# Reviewing a minibinder against 6-carboxy-5,6,7,8-tetrahydropterin synthase

The target is the enzyme 6-carboxy-5,6,7,8-tetrahydropterin synthase, or possibly one domain of it.

Target sequence: MAKYYSKKKYGHERGLSAAFRQWSAESHCRFIHGYSLEFEFVFGAHELDENNWVVDFGGLKELELWLRQNFDHKTLVAFDDPMYSAFEDMHEKGIINMVSVKSTGCEMFANMAMEYASDMIRDLYGGRCWVESVSVREHGSNSAICRRE

The site comprises a target strand from Met98 to Val101, loop residues Phe79 and Lys102, and surrounding helices that carry Trp66, Gln69, Tyr84, His91, Met108, Met112 and several acidic residues.

The starting design is a 68-residue minibinder: GIEIYREYRLYARENPDGSLSYFLDVWILDKNGKILAIFYMRSSDKKEVEEAAKIAEAAYERLKKKYQ

Structure prediction before any mutation:
């Protein structure tokens, strides 16, 4: 348990509008659908820095850029989707902006963001602070959390 | 034609429990820095990441031909 936590939220107003499907699902999630995703990052530390911060929020511009590059008006497609080549065709014709990923869904997007943010924080701060969790919320009442292991 | 570029990373990192995860991170860009395609894979299965890398390579070659 860390003594201090701080949070940064990138809400749906940021326009991280992503489309995807979970191709193996038996539910409606097997169809292409889209949400304005919300990401919330929780950072932990046992000790504050010289400015009494867990992280400098002004130093998170690379994180926001990374989120936009992967989710902002993107269609995310799993490499093992049986229809992967159909998505590639749409991408080459300019009707989607495709990001290929291991798998789709809020849990997997939370994990993806956790991996990137953890590397970024380790590079910036060396271990004094870390990413404790990432939450991803789709445009319903549903969200998923990836916690530090 | 229009010049396109690729930033390509294929690497492994050690997990906290000592096991390895393998990563693919590929970005295909035009000369102005506009992102044309992104390929991201993390897996404990090195072969899965290598197959993803082949897909990203094929996509890069197709984009190069399209913009010649």
């Amino acid at each position: 348990m860390a003594k201090y936590y701080s949070k940064k939220k990138y809400g749906h107003e940021r326009g991280l509008s992503a489309a995807f499907r979970q191709w193996s699902a038996e539910s409606h999630c097997r169809f292409i659908h889209g949400y304005s995703l919300e990401f919330e990052f929780v950072f932990g530390a046992h000790e504050l820095d010289e400015n009494n911060w867990v992280v400098d929020f002004g130093g998170l511009k690379e994180l926001e850029l990374w989120l936009r590059q992967n989710f902002d008006h993107k269609t995310l497609v799993a490499f093992d989707d049986p229809m992967y080549s159909a998505f590639e065709d749409m991408h080459e014709k300019g009707i989607i902006n495709m990001v290929s990923v291991k798998s789709t869904g809020c849990e997997m997007f939370a994990n993806m963001a956790m991996e990137y943010a953890s590397d970024m924080i380790r590079d910036l701060y060396g271990g004094r602070c870390w990413v404790e969790s990432v939450s991803v919320r789709e445009h319903g009442s549903n969200s998923a959390i990836c916690r530090r292991e | 034609g229009i010049e396109i570029y690729r930033e390509y990373r294929l690497y492994a990192r050690e997990n906290p429990d000592g096991s390895l995860s393998y990563f693919l991170d590929v970005w295909i860009l035009d000369k102005n820095g506009k992102i044309l395609a992104i390929f991201y894979m993390r897996s404990s299965d090195k072969k899965e990441v290598e197959e993803a890398a082949k897909i990203a390579e094929a996509a890069y070659e197709r984009l190069k031909k399209k913009y010649q």

Its third strand pairs with the target's strand, and its helix lies over target Phe79 and Tyr84. Every swap is made in the binder, on the running best. All structures and binding effects here come from computation, not experiment.

## Arg13 to Lys, Tyr40 to Phe, Lys66 to Asn

Binder Arg13 forms a salt bridge with target Asp119, and Lys66 hydrogen-bonds to the backbone of target Glu92. Binder Tyr40 pairs with the target's Ser100 and Lys102 backbone, rests on its Met112 and hydrogen-bonds to its Glu115.

The variant is predicted to bind far more weakly, with no reliable placement on the target. Losing the tyrosine hydroxyl or shortening the other side chains could be responsible.

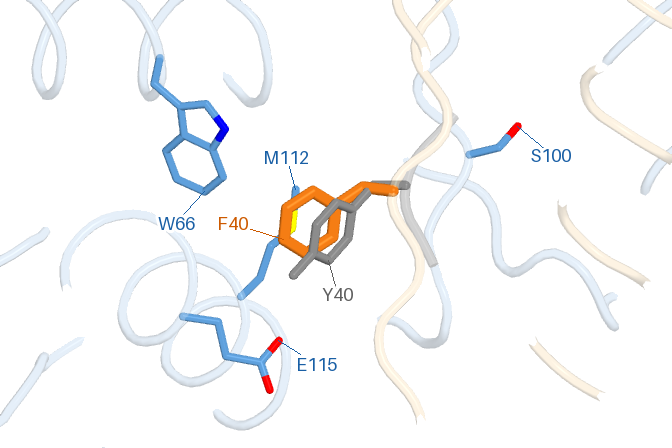
Tyr40 to Phe near target Trp66, Ser100, Met112 and Glu115, with the old side chain gray, the new one orange and target residues blue. In every panel, a dashed line is a polar contact in that particular model; the text counts only contacts that most of the models share.

## Arg13 to Leu, Phe39 to Tyr, Arg42 to Glu

Binder Arg13 pairs with target Asp119, Phe39 lies against target Phe79 and Ser100, and Arg42 forms a salt bridge with target Glu115.

Predicted affinity is lower. Tyr39 keeps the old contacts, Leu13 makes no lasting one, and Glu42 has only a backbone hydrogen bond to target Lys102. Removing positive charge beside an acidic helix is a plausible cost.

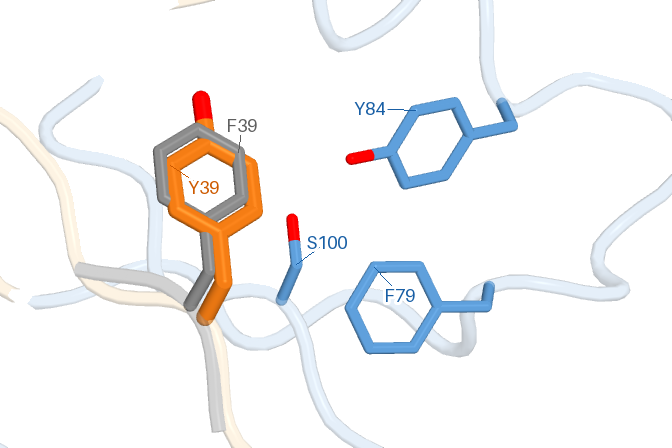
Phe39 to Tyr, with target Phe79, Tyr84 and Ser100.

## Leu63 to Arg

Leu63, in the binder's helix, has no consistent contact with the target.

The swap is computed to be favorable, and Arg63 enters the running best. It only brushes target His91 and Glu92, so the gain may come from placing positive charge near that glutamate.

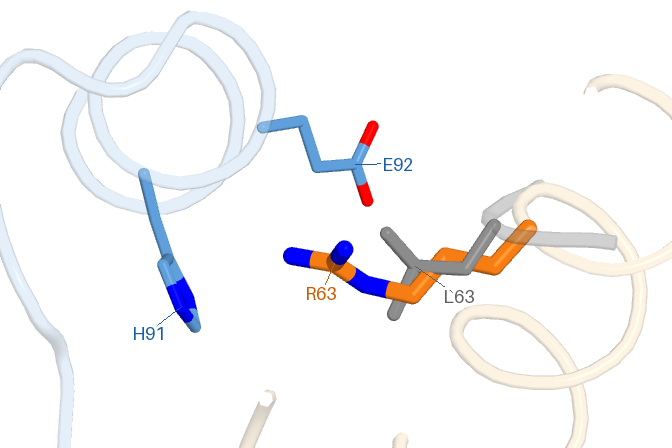
Leu63 to Arg, with target His91 and Glu92.

## Tyr40 to Trp, Arg42 to Glu

Both sit on the binder's third strand, Tyr40 against target Met112 and Arg42 paired with target Glu115.

This variant is predicted to bind much more weakly, and its position is uncertain. Glu42 would bring like charge toward target Glu115, but its effect cannot be separated here from that of the larger ring.

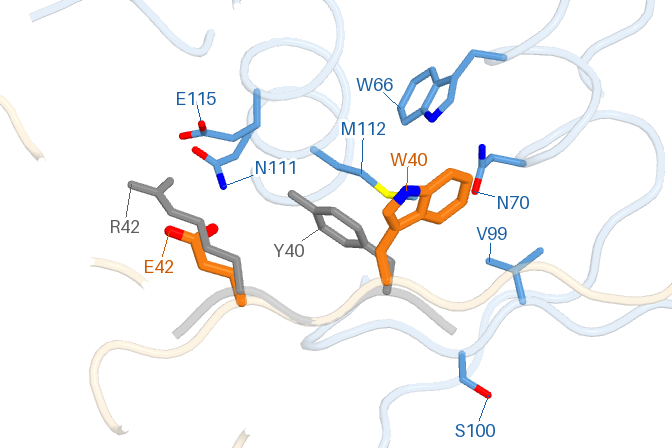
Tyr40 to Trp and Arg42 to Glu, overlaid on the earlier pose, with target Trp66, Asn70, Val99, Ser100, Asn111, Met112 and Glu115.

## Arg13 to Ile, Glu48 to Asp, Arg62 to Gly

Each original residue forms salt bridges: Arg13 with target Asp119, Glu48 with target Lys102, and Arg62 with target Glu88 and Glu92.

Predicted affinity is far lower, and no dependable complex emerges. The swaps remove or shorten charged side chains, and glycine may also destabilize the binder's helix.

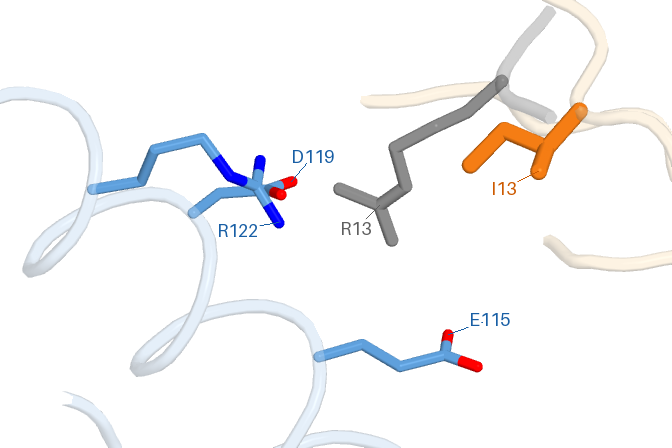
Arg13 to Ile, with target Glu115, Asp119 and Arg122.

## Leu36 to Ala

Leu36, on the binder's third strand, makes a backbone hydrogen bond to target His91.

The swap is computed to be unfavorable. Ala36 keeps that bond, but binder Tyr40 loses its backbone pairing with target Lys102. A larger side chain may help seat the strand, though the contacts do not show how.

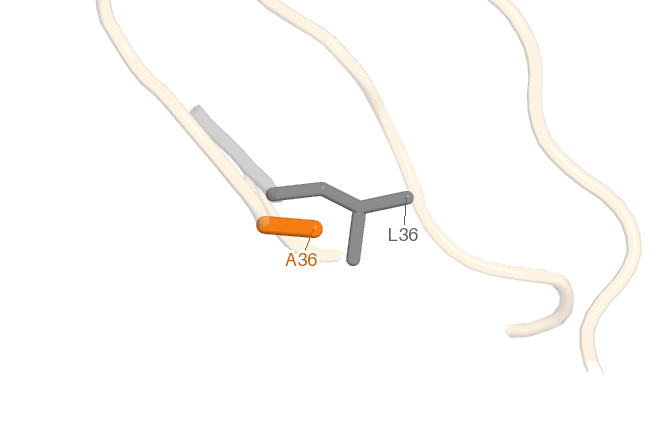
Leu36 to Ala, with no target residue near enough to draw.

## Tyr40 to Ile, Met41 to Val, Arg42 to Met

These consecutive binder residues touch the target at Met112, at Phe79 and Lys102, and at Glu115, respectively.

The variant is predicted to bind far more weakly and finds no convincing pose. Isoleucine and valine suit strands but may be too short to reach the same surfaces.

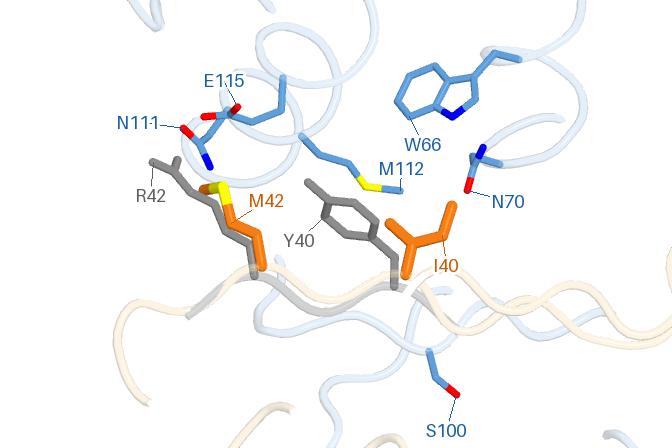
Tyr40 to Ile and Arg42 to Met, overlaid on the earlier pose, with target Trp66, Asn70, Ser100, Asn111, Met112 and Glu115.

## Phe39 to Glu

The ring of binder Phe39 lies against target Phe79 and Ser100.

This lone swap is computed to be strongly unfavorable, leaving the binding mode unresolved. It probably sacrifices aromatic packing while forcing a charge against a nonpolar surface.

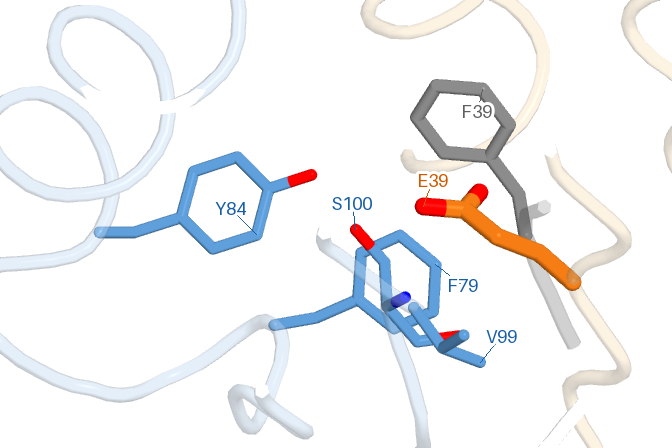
Phe39 to Glu, overlaid on the earlier pose, with target Phe79, Tyr84, Val99 and Ser100.

## Leu36 to His, Arg42 to Met, Ile55 to Lys

Binder Leu36 bonds through its backbone to target His91, Arg42 pairs with target Glu115, and Ile55, in the helix, rests on target Phe79 and Tyr84.

The variant is predicted to bind more tightly, and all three swaps carry forward. His36 keeps the backbone bond, while Met42 gives up the salt bridge. Lys55 retains the ring contacts and adds a hydrogen bond to the backbone of target Phe79, and binder Trp27 now reaches target Trp66. Lysine's long nonpolar stem and polar tip may suit this spot, but no swap can be credited alone.

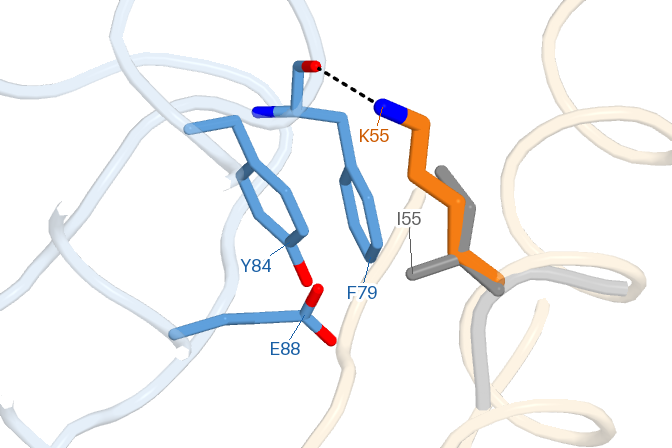
Ile55 to Lys, with target Phe79, Tyr84 and Glu88.

## Tyr40 to Trp, Met42 to Arg

Binder Tyr40 pairs with the target backbone and covers target Met112, while Met42 only grazes target Lys102 and Asn111.

Predicted affinity is higher, making this the running best. Trp40 keeps the pairing and spreads across target Lys102, Met108 and Met112. Arg42 restores the salt bridge to target Glu115, although binder Arg13 loses its bridges to the same target helix. Broader packing and charge pairing may both contribute. Since Trp40 fared badly alongside Glu42, that earlier loss likely owes much to the glutamate.

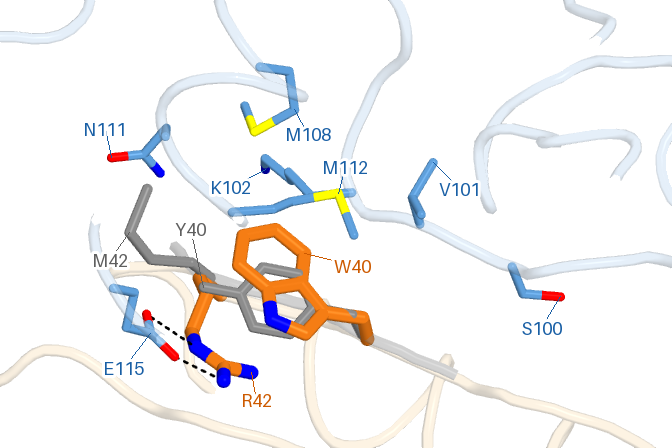
Tyr40 to Trp and Met42 to Arg, with target Ser100, Val101, Lys102, Met108, Asn111, Met112 and Glu115.

## Arg42 to Lys, Glu48 to Gln, Lys55 to Gln

Binder Arg42 and Glu48 pair with target Glu115 and Lys102, respectively, and Lys55 lies across target Phe79 and Tyr84.

Together the swaps are computed to be unfavorable. Lys42 preserves its salt bridge, but Gln48 scarcely reaches target Lys102 and Gln55 loses target Tyr84, which makes the glutamines the likelier cause.

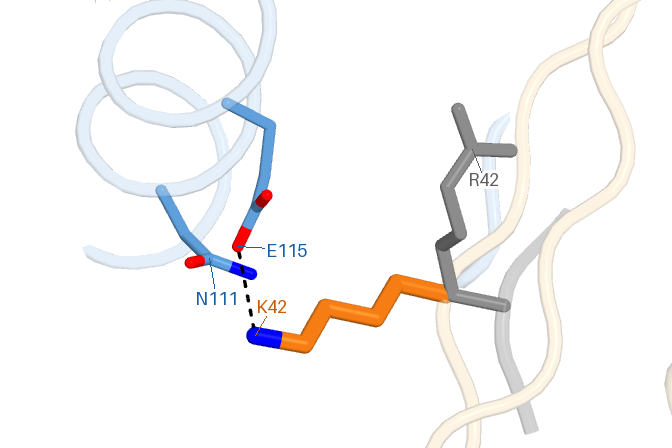
Arg42 to Lys, with target Asn111 and Glu115.

## His36 to Phe, Arg42 to Tyr

Binder His36 makes the backbone bond to target His91, and Arg42 the salt bridge to target Glu115.

The variant is predicted to bind more weakly. Phe36 keeps its bond, and Tyr42 contacts target Lys102, Met108 and Asn111, hydrogen-bonding to the last. However, the Arg42 bridge is gone and binder Trp40 loses target Met108, suggesting that the rings compete for that surface.

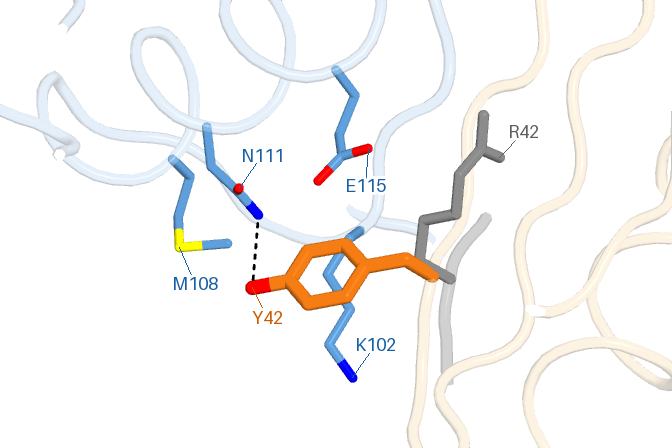
Arg42 to Tyr, with target Lys102, Met108, Asn111 and Glu115.

## Phe39 to Leu

Binder Phe39 still sits against target Phe79 and Ser100.

Predicted affinity is much lower, with no trustworthy pose. Leucine is also hydrophobic, so the size and flatness of the ring appear to matter.

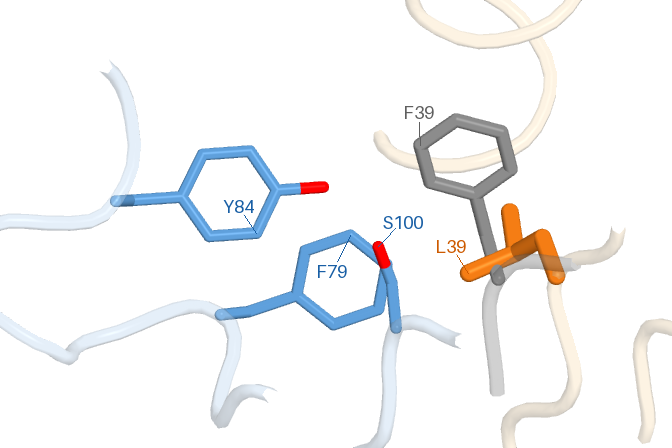
Phe39 to Leu, with target Phe79, Tyr84 and Ser100.

## Ala37 to Trp, Lys55 to Trp

Ala37, on the binder's third strand, lightly touches target His91 and Met98, while Lys55 covers target Phe79 and Tyr84.

The pair is computed to be highly unfavorable, and the binder cannot be placed with confidence. Either bulky ring could crowd the interface or disturb the binder's fold.

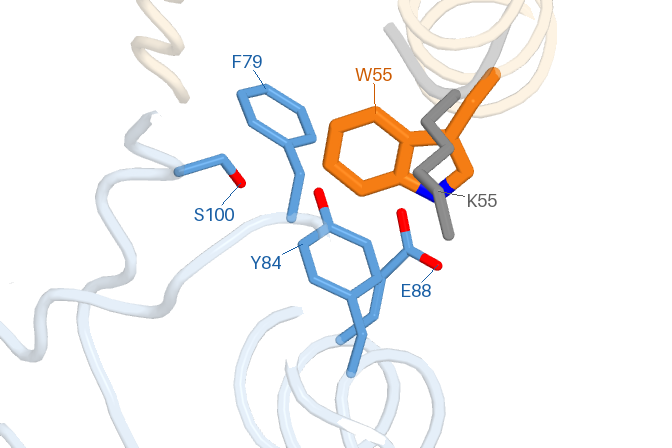
Lys55 to Trp, overlaid on the earlier pose, with target Phe79, Tyr84, Glu88 and Ser100.

## Arg42 to Gln, Glu48 to Met

Binder Arg42 pairs with target Glu115, and Glu48 with target Lys102.

This variant is predicted to bind more weakly. Gln42 hydrogen-bonds to target Asn111 and, through backbone, to target Lys102, while Met48 has no stable contact. Binder Arg13 regains bridges to target Glu115 and Asp119, apparently without making up for the lost charge pairs.

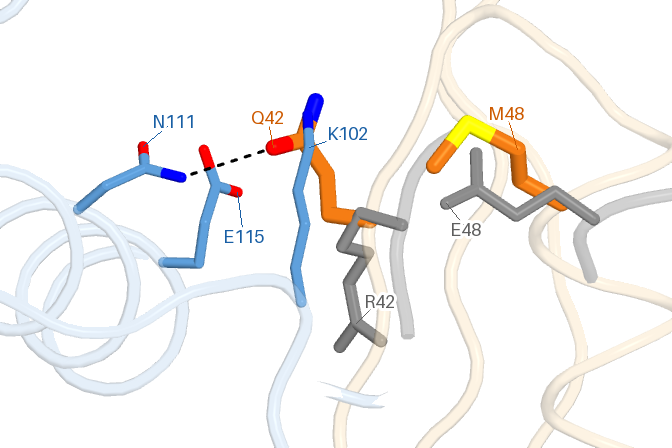
Arg42 to Gln and Glu48 to Met, with target Lys102, Asn111 and Glu115.

## Ile35 to Arg, Phe39 to His, Ser43 to Asn

Ile35, in a binder loop, rests on target Gln69. Binder Phe39 meets target Phe79 and Ser100, and Ser43 skims target Lys102.

Predicted affinity is far lower, and the pose is undetermined. The smaller, more polar His39 is a suspect given the earlier swaps there, but it is not tested alone.

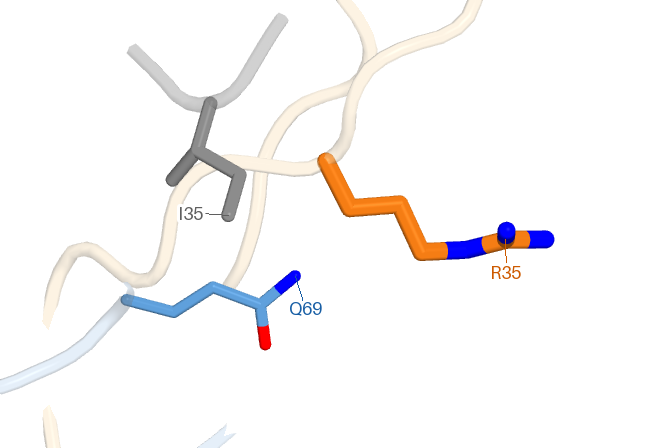
Ile35 to Arg, overlaid on the earlier pose, with target Gln69.

## Met41 to Ala

Binder Met41 reaches from the third strand to target Phe79 and Lys102.

The swap is computed to be strongly unfavorable, with no reliable complex. Trimming the side chain to a methyl group probably leaves a gap beside target Phe79.

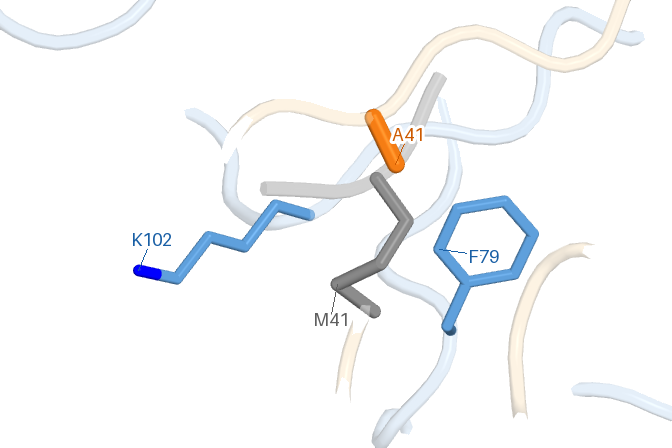
Met41 to Ala, with target Phe79 and Lys102.

## The final design and what the target wants

The best design overall comes from the Tyr40 to Trp, Met42 to Arg variant: GIEIYREYRLYARENPDGSLSYFLDVWILDKNGKIHAIFWMRSSDKKEVEEAAKKAEAAYERRKKKYQ

It differs from the start by His36, Trp40, Lys55 and Arg63, and is predicted to bind far more tightly, with a confidently modelled interface. Here binder Arg63 hydrogen-bonds to target His91 and forms a salt bridge with target Glu92.

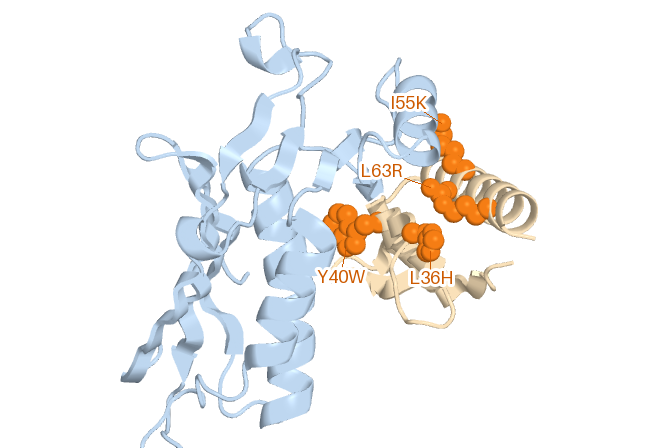
The whole final complex, with the target pale blue, the binder pale orange and side chains that differ from the start as orange spheres.

The predictions favor a binder strand whose positions 38 and 40 pair with the target backbone at Ser100 and Lys102. Around target Phe79, they favor phenylalanine at binder position 39 and a long nonpolar side chain at 41, the positions where lone swaps cost most. Tryptophan at binder 40 suits target Met108 and Met112, and lysine at 55 suits target Phe79 and Tyr84, though both arrive with other swaps.

Around this core, the predictions favor complementary charge: binder Arg62 and Arg63 toward target Glu88 and Glu92, Glu48 toward target Lys102, and Arg42 toward target Glu115, although one improved variant does without that last pair. They argue against shrinking binder positions 36, 39 or 41, placing an acid at 39 or 42, and putting tryptophan at both 37 and 55.